Editing a minibinder against the SPP1 head-tail adaptor

The target is the bacteriophage SPP1 head-tail adaptor, from an uncultured Caudovirales phage.

Target sequence: MSNIAISSPFLRAFTHATVTVGTSASTVLDAAITPARRISVIVQNQHATAVITVRFSESGTDGFQVKAGETISLDNYNGHIRCSSDTASTPVHIAFATA

Starting binder: SPEDVKAELREVRAELYEIHAELLEAVEKGKKDGSFSEEMVDYMEELIYDAETGIRAINLYVRSASSEAELEEKKEEFQGYVKFFREILAQ

Predicted starting complex, target first:
């Protein structure tokens, strides 16, 4: 059909939104379906006082503690991100971009 | 309501899954029978990544606390992407 490829309409900007995290761990970002180029991920705890635990596997209880107002960023991570909070209804901002 | 728009986004996600499978099949066929140049294969593989990114994006919005207005804006954006992908696949 066409010999001239039309560029994909997707923008290579961050996709981001706030999710409400409870006291039970839940997925906030799915693993990549296919390994992609560098994937950047940003997780921000937007609560005034809560501490969240950011986990990088489908199971397990260990993870990084992210205090109120703090942000973590990950470079070249294609896995799941699961979060829980010590406080119900904790707002957590998630961003990702595929290069 | 936000929940109603999220349900519509899940329908768009289902279309992106279908498109993703069709793109994979088209690339395999084009490689096997030699009908796709290297440039066409590269282009189609980029579209596959874009479909996957769209699926991940919709999953984030479905989980989000975004307003109905924000979700509606994203739904319209992704519906546009579906139309684009369908037009490419129809060629």

Every structure and binding effect described here is predicted by computation, not measured.

1. Q: Binder T53, in helix 2, grazes target F96 and T98, while Y81, in helix 3, rests on target P9 and F10. How does T53S with Y81F compare with the starting design, our first reference? A: It ranks worse and is set aside. S53 hydrogen-bonds to target T98, and F81 keeps the tyrosine's contacts. The loss of a methyl or a hydroxyl may matter, but the contacts do not explain the drop.

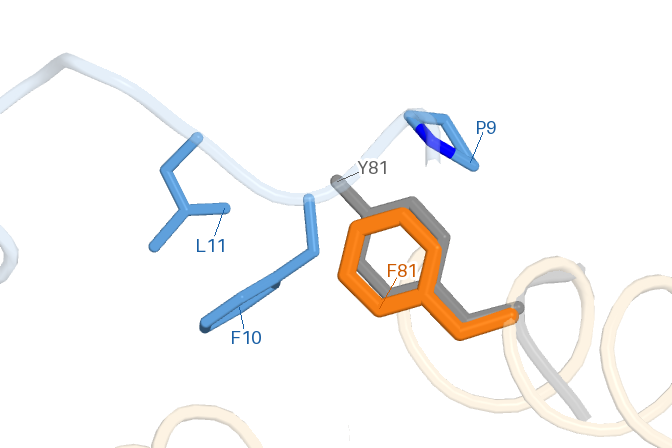
Y81F beside target P9, F10 and L11, with the old side chain gray, the new one orange and target residues blue. The close-ups each come from a single predicted structure, whose polar contacts are dashed; some don't hold up in repeat predictions, and the text doesn't count them.

2. Q: In binder helix 2, M40 has no steady contact and Y49 only brushes target T34. What comes of M40Y with Y49L? A: The variant outperforms in silico and becomes the reference. Y40 lies against target N3, I4 and A5, and L49 against target T34 and R37. Binder F36, F84 and I88 also gain contacts with the target's N-terminal loop. Both new side chains plausibly fit their surfaces more closely, though their shares cannot be separated.

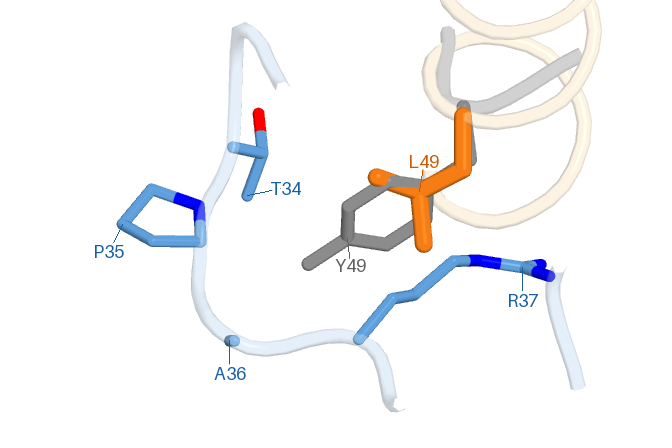
Y49L beside target T34, P35, A36 and R37.

3. Q: Binder Y43, in helix 2, covers target A5 and I6 and hydrogen-bonds to the I6 backbone; loop residue S64 skims target A17 to V19. What do Y43F and S64N do? A: They rank far worse, and no reliable complex is predicted. Phenylalanine lacks the hydroxyl that could hold the target backbone, but the larger asparagine might also disturb the binder's loop.

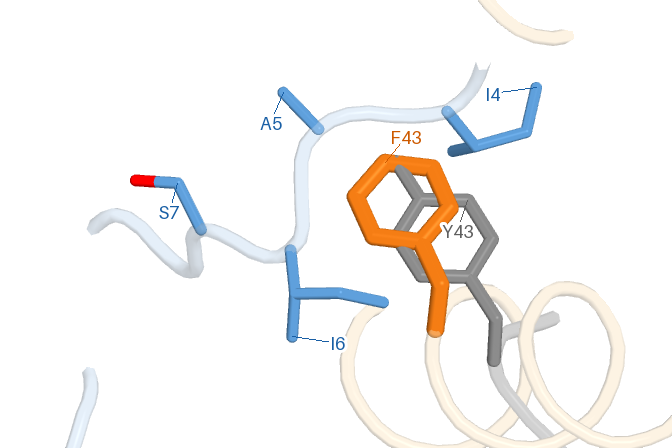
Y43F with target I4, A5, I6 and S7.

4. Q: Along binder helix 2, Y43 holds target I6, E52 hydrogen-bonds to target T34, and R56 bonds to the target D30 backbone while lying on A32 and F96. How do Y43V, E52F and R56K fare? A: This variant underperforms in silico. V43 loses steady contact, and F52 touches target I33 without bonding to T34, while K56 keeps the bond to D30. The missing hydrogen bonds at 43 and 52 are plausible causes.

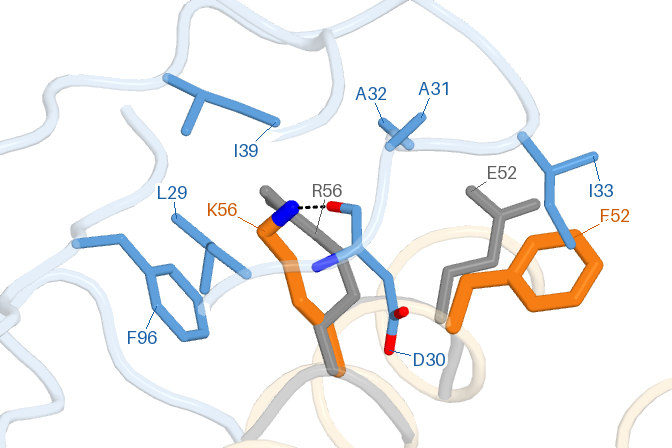
R56K and E52F near target D30, A32, I33 and F96.

5. Q: Binder L60, in helix 2, sits on target strand residues T15, H16, A17, I94 and F96. What happens with L60R alone? A: The ranking falls steeply, and the complex cannot be modelled with confidence. This patch is largely nonpolar, so burying a long, charged side chain there is probably costly.

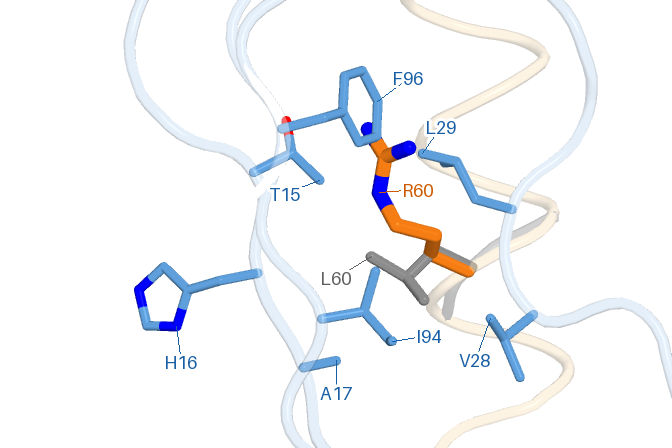
L60R laid onto the earlier design's pose, near target T15, A17, I94 and F96.

6. Q: Binder Y40 covers target N3 to A5, and F84, in helix 3, covers target I6 to P9. What is the effect of Y40H with F84L? A: The ranking hardly moves, and the reference stays. Neither new residue makes steady contact, and binder Y43 lets go of target I6, while binder L49 gains target L11 and T98. Those gains may compensate, or the hold on the N-terminal loop may be partly dispensable.

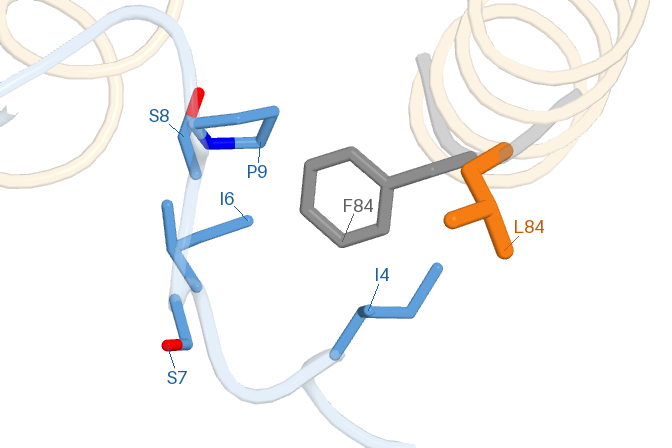
F84L beside target I6, S7, S8 and P9.

7. Q: Binder E52 leans on target loop residues I33 and T34, hydrogen-bonding to both the side chain and backbone of T34. Where does E52S land? A: It ranks better and is carried forward. S52 bonds to the backbone of target I33 and T34. From binder helix 1, Y17 and H20 now reach I33, and H20 also bonds to T34. A short polar side chain seems to let this loop settle closer while still satisfying its backbone.

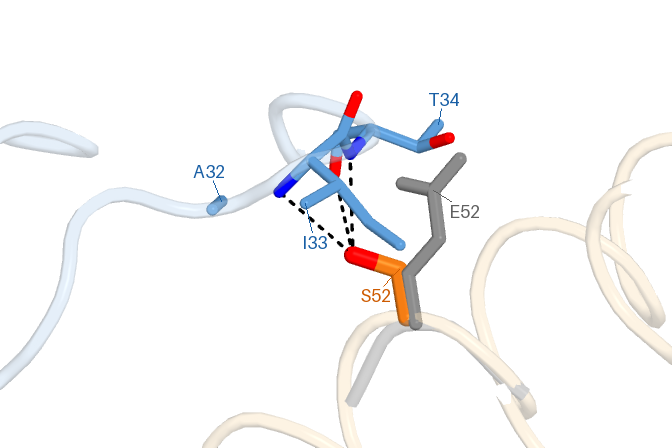
E52S with target A32, I33 and T34.

8. Q: Binder I48, in helix 2, touches target T34, loop residue S66 grazes target A17, and F84 covers target I6 to P9. What follows from I48K, S66M and F84E? A: The variant ranks about level and is not kept. K48 still touches T34, M66 still only grazes A17, and E84 meets target F10 instead. Positions 48 and 84 may be exposed enough to accept charge, and again the ring at 84 appears dispensable.

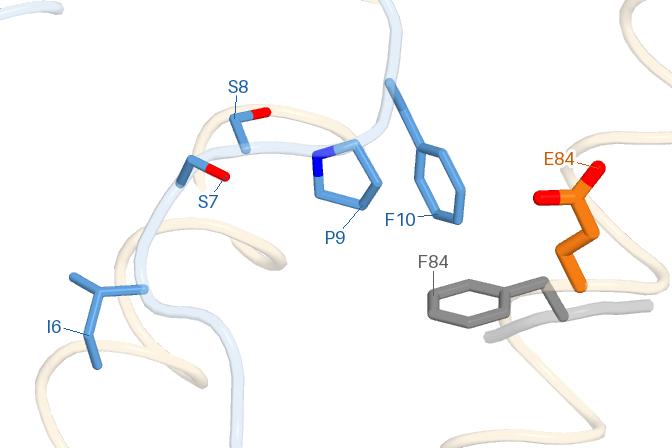
F84E near target I6, S8, P9 and F10.

9. Q: Binder loop residue S37 lightly touches target N3, and L49 now rests on target A36. How does S37A with L49F compare? A: It underperforms in silico. A37 has no steady contact, and F49 only brushes target T34, much as the original tyrosine did. A rigid ring may fit here less well than leucine, although removing the serine hydroxyl could also contribute.

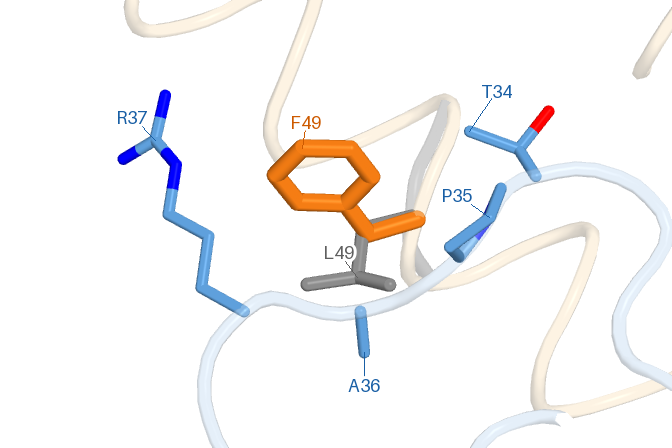
L49F beside target T34, P35, A36 and R37.

10. Q: Binder D4, in helix 1, makes no lasting contact with the target. What does D4E do? A: The ranking is essentially unchanged, so D4 stays. E4 makes no lasting contact either, and keeping the same charge away from the interface would be expected to matter little.

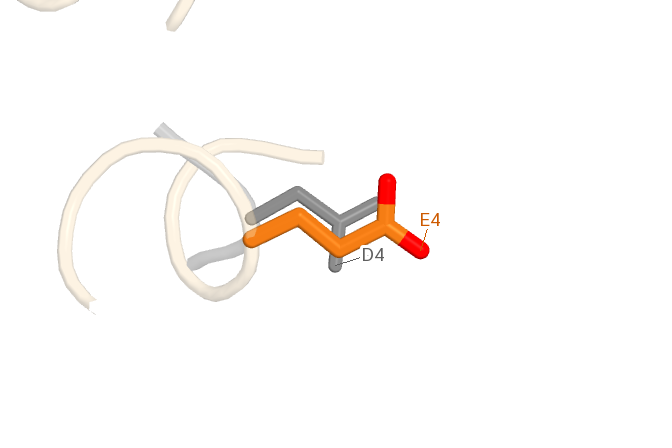
D4E, with no target residue close enough to be drawn.

11. Q: In binder helix 2, D50 hydrogen-bonds to target S8, touches F10 and forms a salt bridge with R12, while S52 holds the target backbone at I33 and T34. How do D50E and S52M fare? A: They rank far worse. E50 gains bonds to the target F10 and L11 backbone but loses the salt bridge. M52 lies against target A32 to T34 without hydrogen bonds. The added contact apparently cannot replace what the shorter polar residues supply.

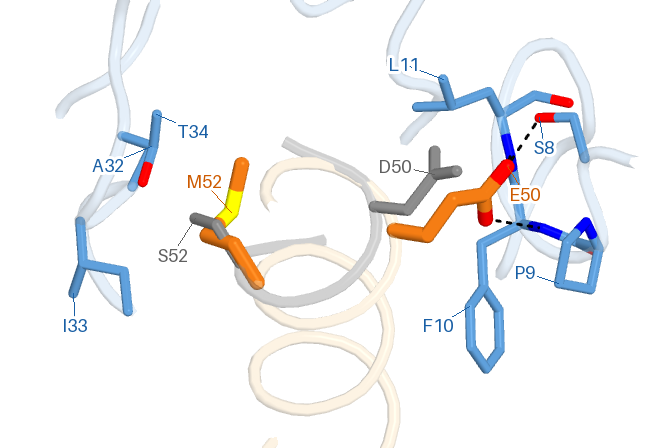
D50E and S52M near target S8, F10, L11, I33 and T34.

12. Q: Binder R56 bonds to the target D30 backbone and lies on L29, A31, A32 and F96. Binder Y61, in helix 2, covers target T15 and A17, and I88, in helix 3, touches target I6. What results from R56M, Y61F and I88V? A: The variant outperforms in silico and takes over as the reference. M56 gives up the hydrogen bond and nestles among target A32, I33, R38 and F96. F61 keeps its partners, and V88 only grazes I6. Methionine plausibly suits this mostly nonpolar site, near a target arginine, better than a positive charge does, but no edit is isolated.

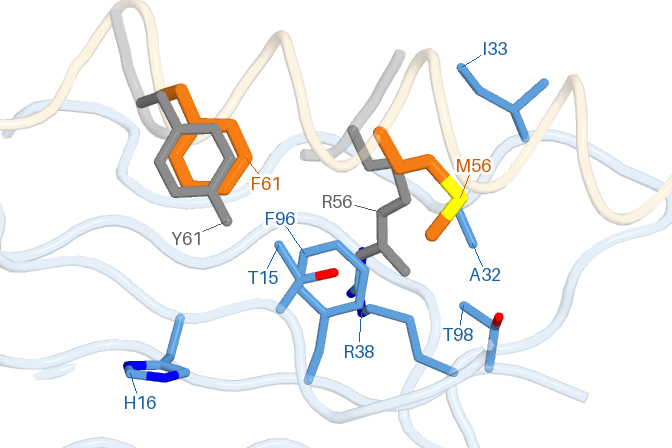
R56M and Y61F near target T15, A32, I33, R38 and F96.

13. Q: In binder helix 2, L49 touches target A36 and A99, D50 meets target F10 and pairs with R12, and A57 faces target T15. What about L49F, D50L and A57L? A: The result is a large drop in rank. F49 adds target T98 and L57 adds target F96, but L50 has no steady contact. Losing the salt bridge is a likely cost, and the bulkier residues at 49 and 57 may crowd the interface.

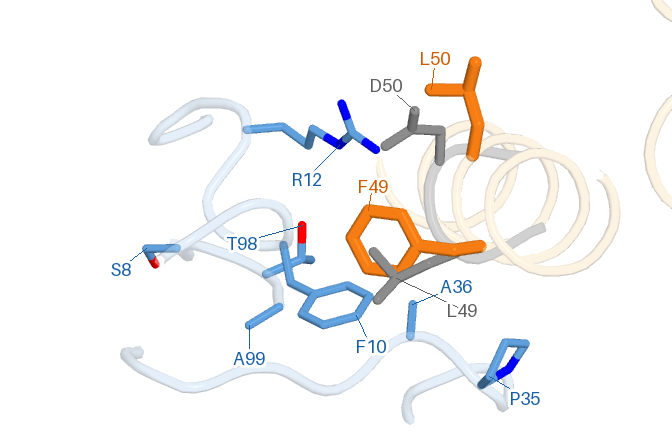
L49F and D50L near target F10, R12, A36, T98 and A99.

14. Q: Binder Y17 skims target I33, I48 touches target P35, and A57 sits against target T15. Where do Y17H, I48V and A57K place the design? A: It ranks worse. H17 loses steady contact, V48 keeps P35, and K57 hydrogen-bonds to target T15 and the L11 backbone while reaching F96. Partly burying a lysine may cost more than those bonds return, though the other edits could share the blame.

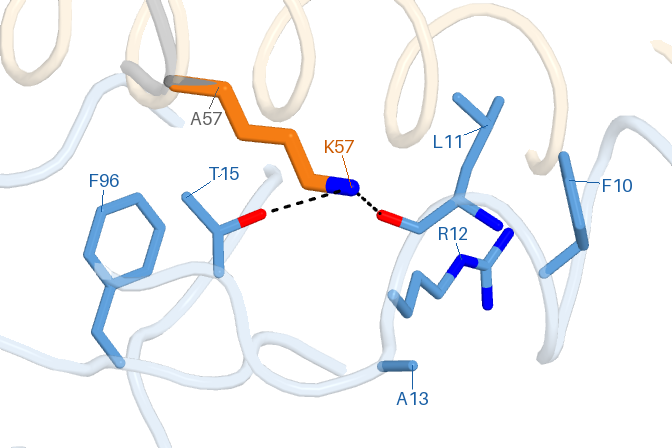
A57K beside target L11, T15 and F96.

15. Q: Binder Y40 rests on target N3 and I4, and S64 lightly touches target A17 to V19. How does Y40F with S64L perform? A: It underperforms by a wide margin. F40 keeps its contacts and adds target M1, L64 presses on target A17 and T18, and binder L60 loses target T15. Since variant 6 tolerates losing Y40 and variant 3 also enlarges S64, crowding at 64 is the likelier cause, though unproven.

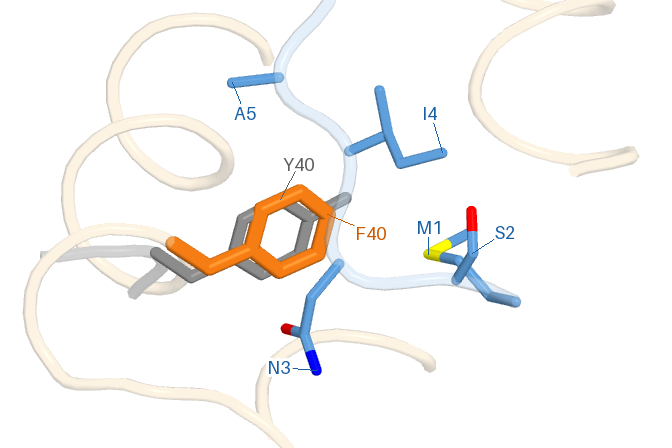
Y40F with target M1, N3 and I4.

16. Q: Binder Y17 grazes target I33, and S52 touches I33 and bonds to the target T34 backbone. The binder's last residue, Q91, bonds to the target I4 backbone and touches I6. What do Y17V, S52W and Q91H bring? A: A far worse ranking. V17 makes no steady contact, H91 just brushes target M1, and W52 lies on target A32 and I33. Neither position 52 nor binder H20 bonds to T34 any longer, suggesting that tryptophan pushes the loop away.

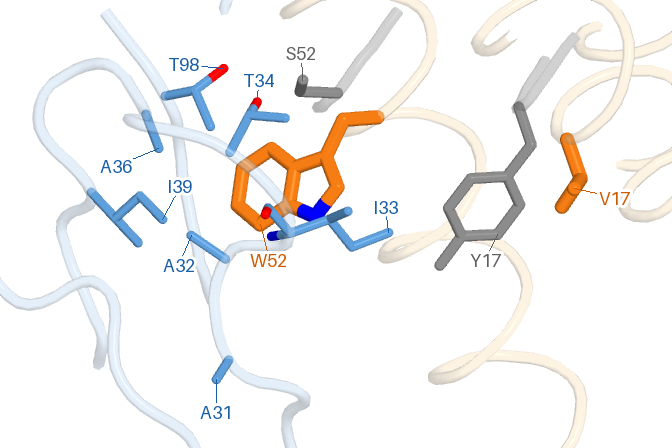
S52W and Y17V near target A32, I33 and T34.

17. Q: Binder Y43 and Q91 hold the target backbone at I6 and I4. Binder R63, in helix 2, lies on target T27 and V28, bonds to the T27 backbone and forms a salt bridge with D30. What is the outcome of Y43D, R63W and Q91Y? A: In silico, the variant underperforms badly. D43 and Y91 lose steady contact, and W63 spreads over target T27 to D30 without arginine's polar bonds. Giving up anchors at both ends of the interface probably explains the size of the drop.

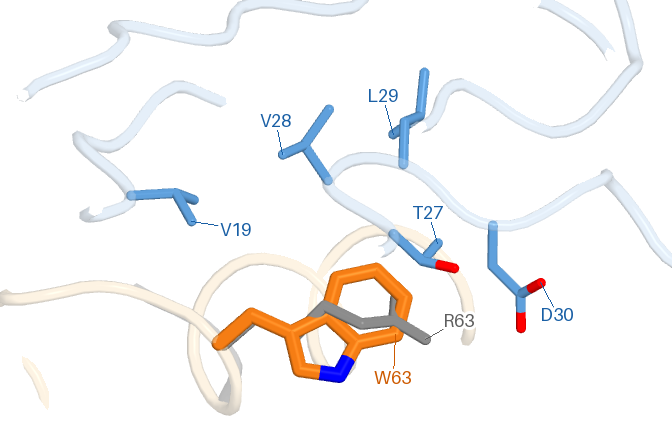
R63W beside target T27, V28, L29 and D30.

18. Q: Binder Y43 lies on target A5 and I6, bonding to the I6 backbone, and I55, in helix 2, touches target I33. How do Y43L and I55Y compare with the reference? A: They rank worse. L43 has no steady contact, and although Y55 keeps I33, binder S52 loses its bond to target T34. Leucine probably lacks the reach and the hydroxyl useful at 43, and the ring at 55 may displace the neighboring target loop.

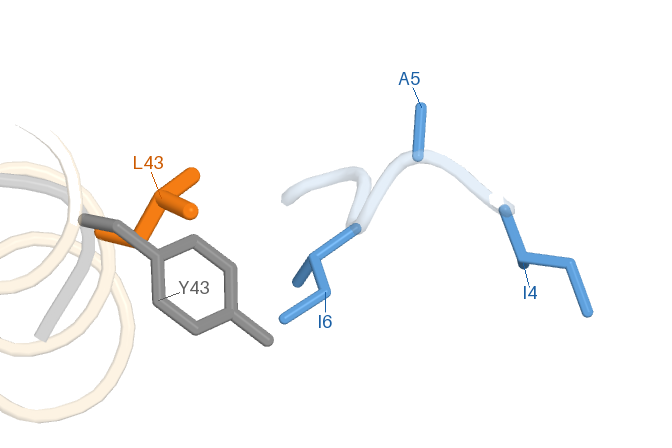
Y43L with target I4, A5 and I6.

19. Q: Binder M56 reaches target A32, I33, R38 and F96. What does M56V do alone? A: It underperforms in silico. V56 retains only F96, and a new hydrogen bond from binder N59 to target D30 does not make up the difference. Being nonpolar is apparently not enough: the site also seems to need methionine's length, and valine is less favorable in a helix.

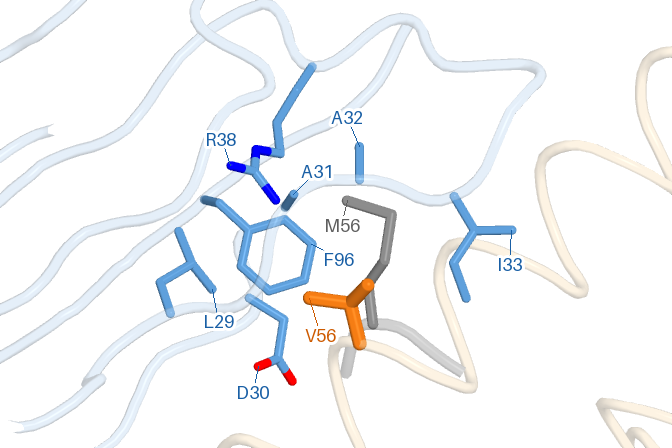
M56V near target A32, I33, R38 and F96.

The best design overall is variant 12, which carries M40Y, Y49L, E52S, R56M, Y61F and I88V. It ranks far better than the start, and its interface is predicted with confidence.

Final binder: SPEDVKAELREVRAELYEIHAELLEAVEKGKKDGSFSEEYVDYMEELILDASTGIMAINLFVRSASSEAELEEKKEEFQGYVKFFREVLAQ

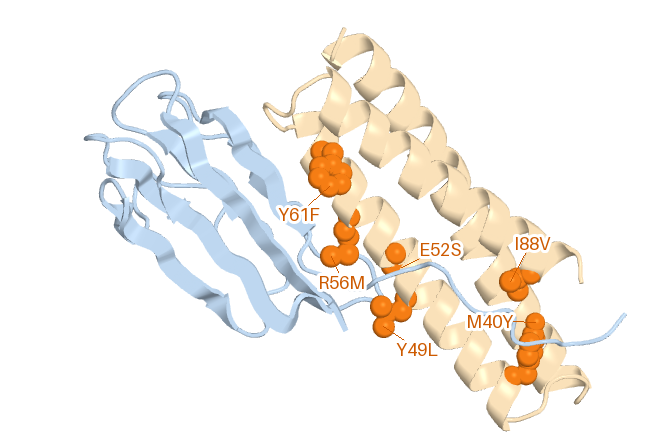
The final complex, with the target pale blue, the binder pale orange and the side chains that differ from the start as orange spheres.

The predictions favor a binder whose helix 2 carries most of the interface. Single edits give the clearest guidance: leucine rather than arginine at binder position 60, over target A17, I94 and F96; a small hydrogen-bonding serine at 52, against the target I33 and T34 backbone; and a long nonpolar methionine rather than valine at 56, between target I33 and F96.

Combined edits suggest, less firmly, keeping binder D50 for target R12, R63 for target T27 and D30, leucine at 49 near target A36, and small residues at 57 and 64. They also favor Y43 for target I6, although variant 6 loses that contact without a net penalty. Binder positions 4, 40, 48, 66 and 84 tolerate at least some substitutions. The things to avoid are charge on the nonpolar patch around target F96, bulk at binder position 52, and trading salt bridges or backbone hydrogen bonds for extra contact alone.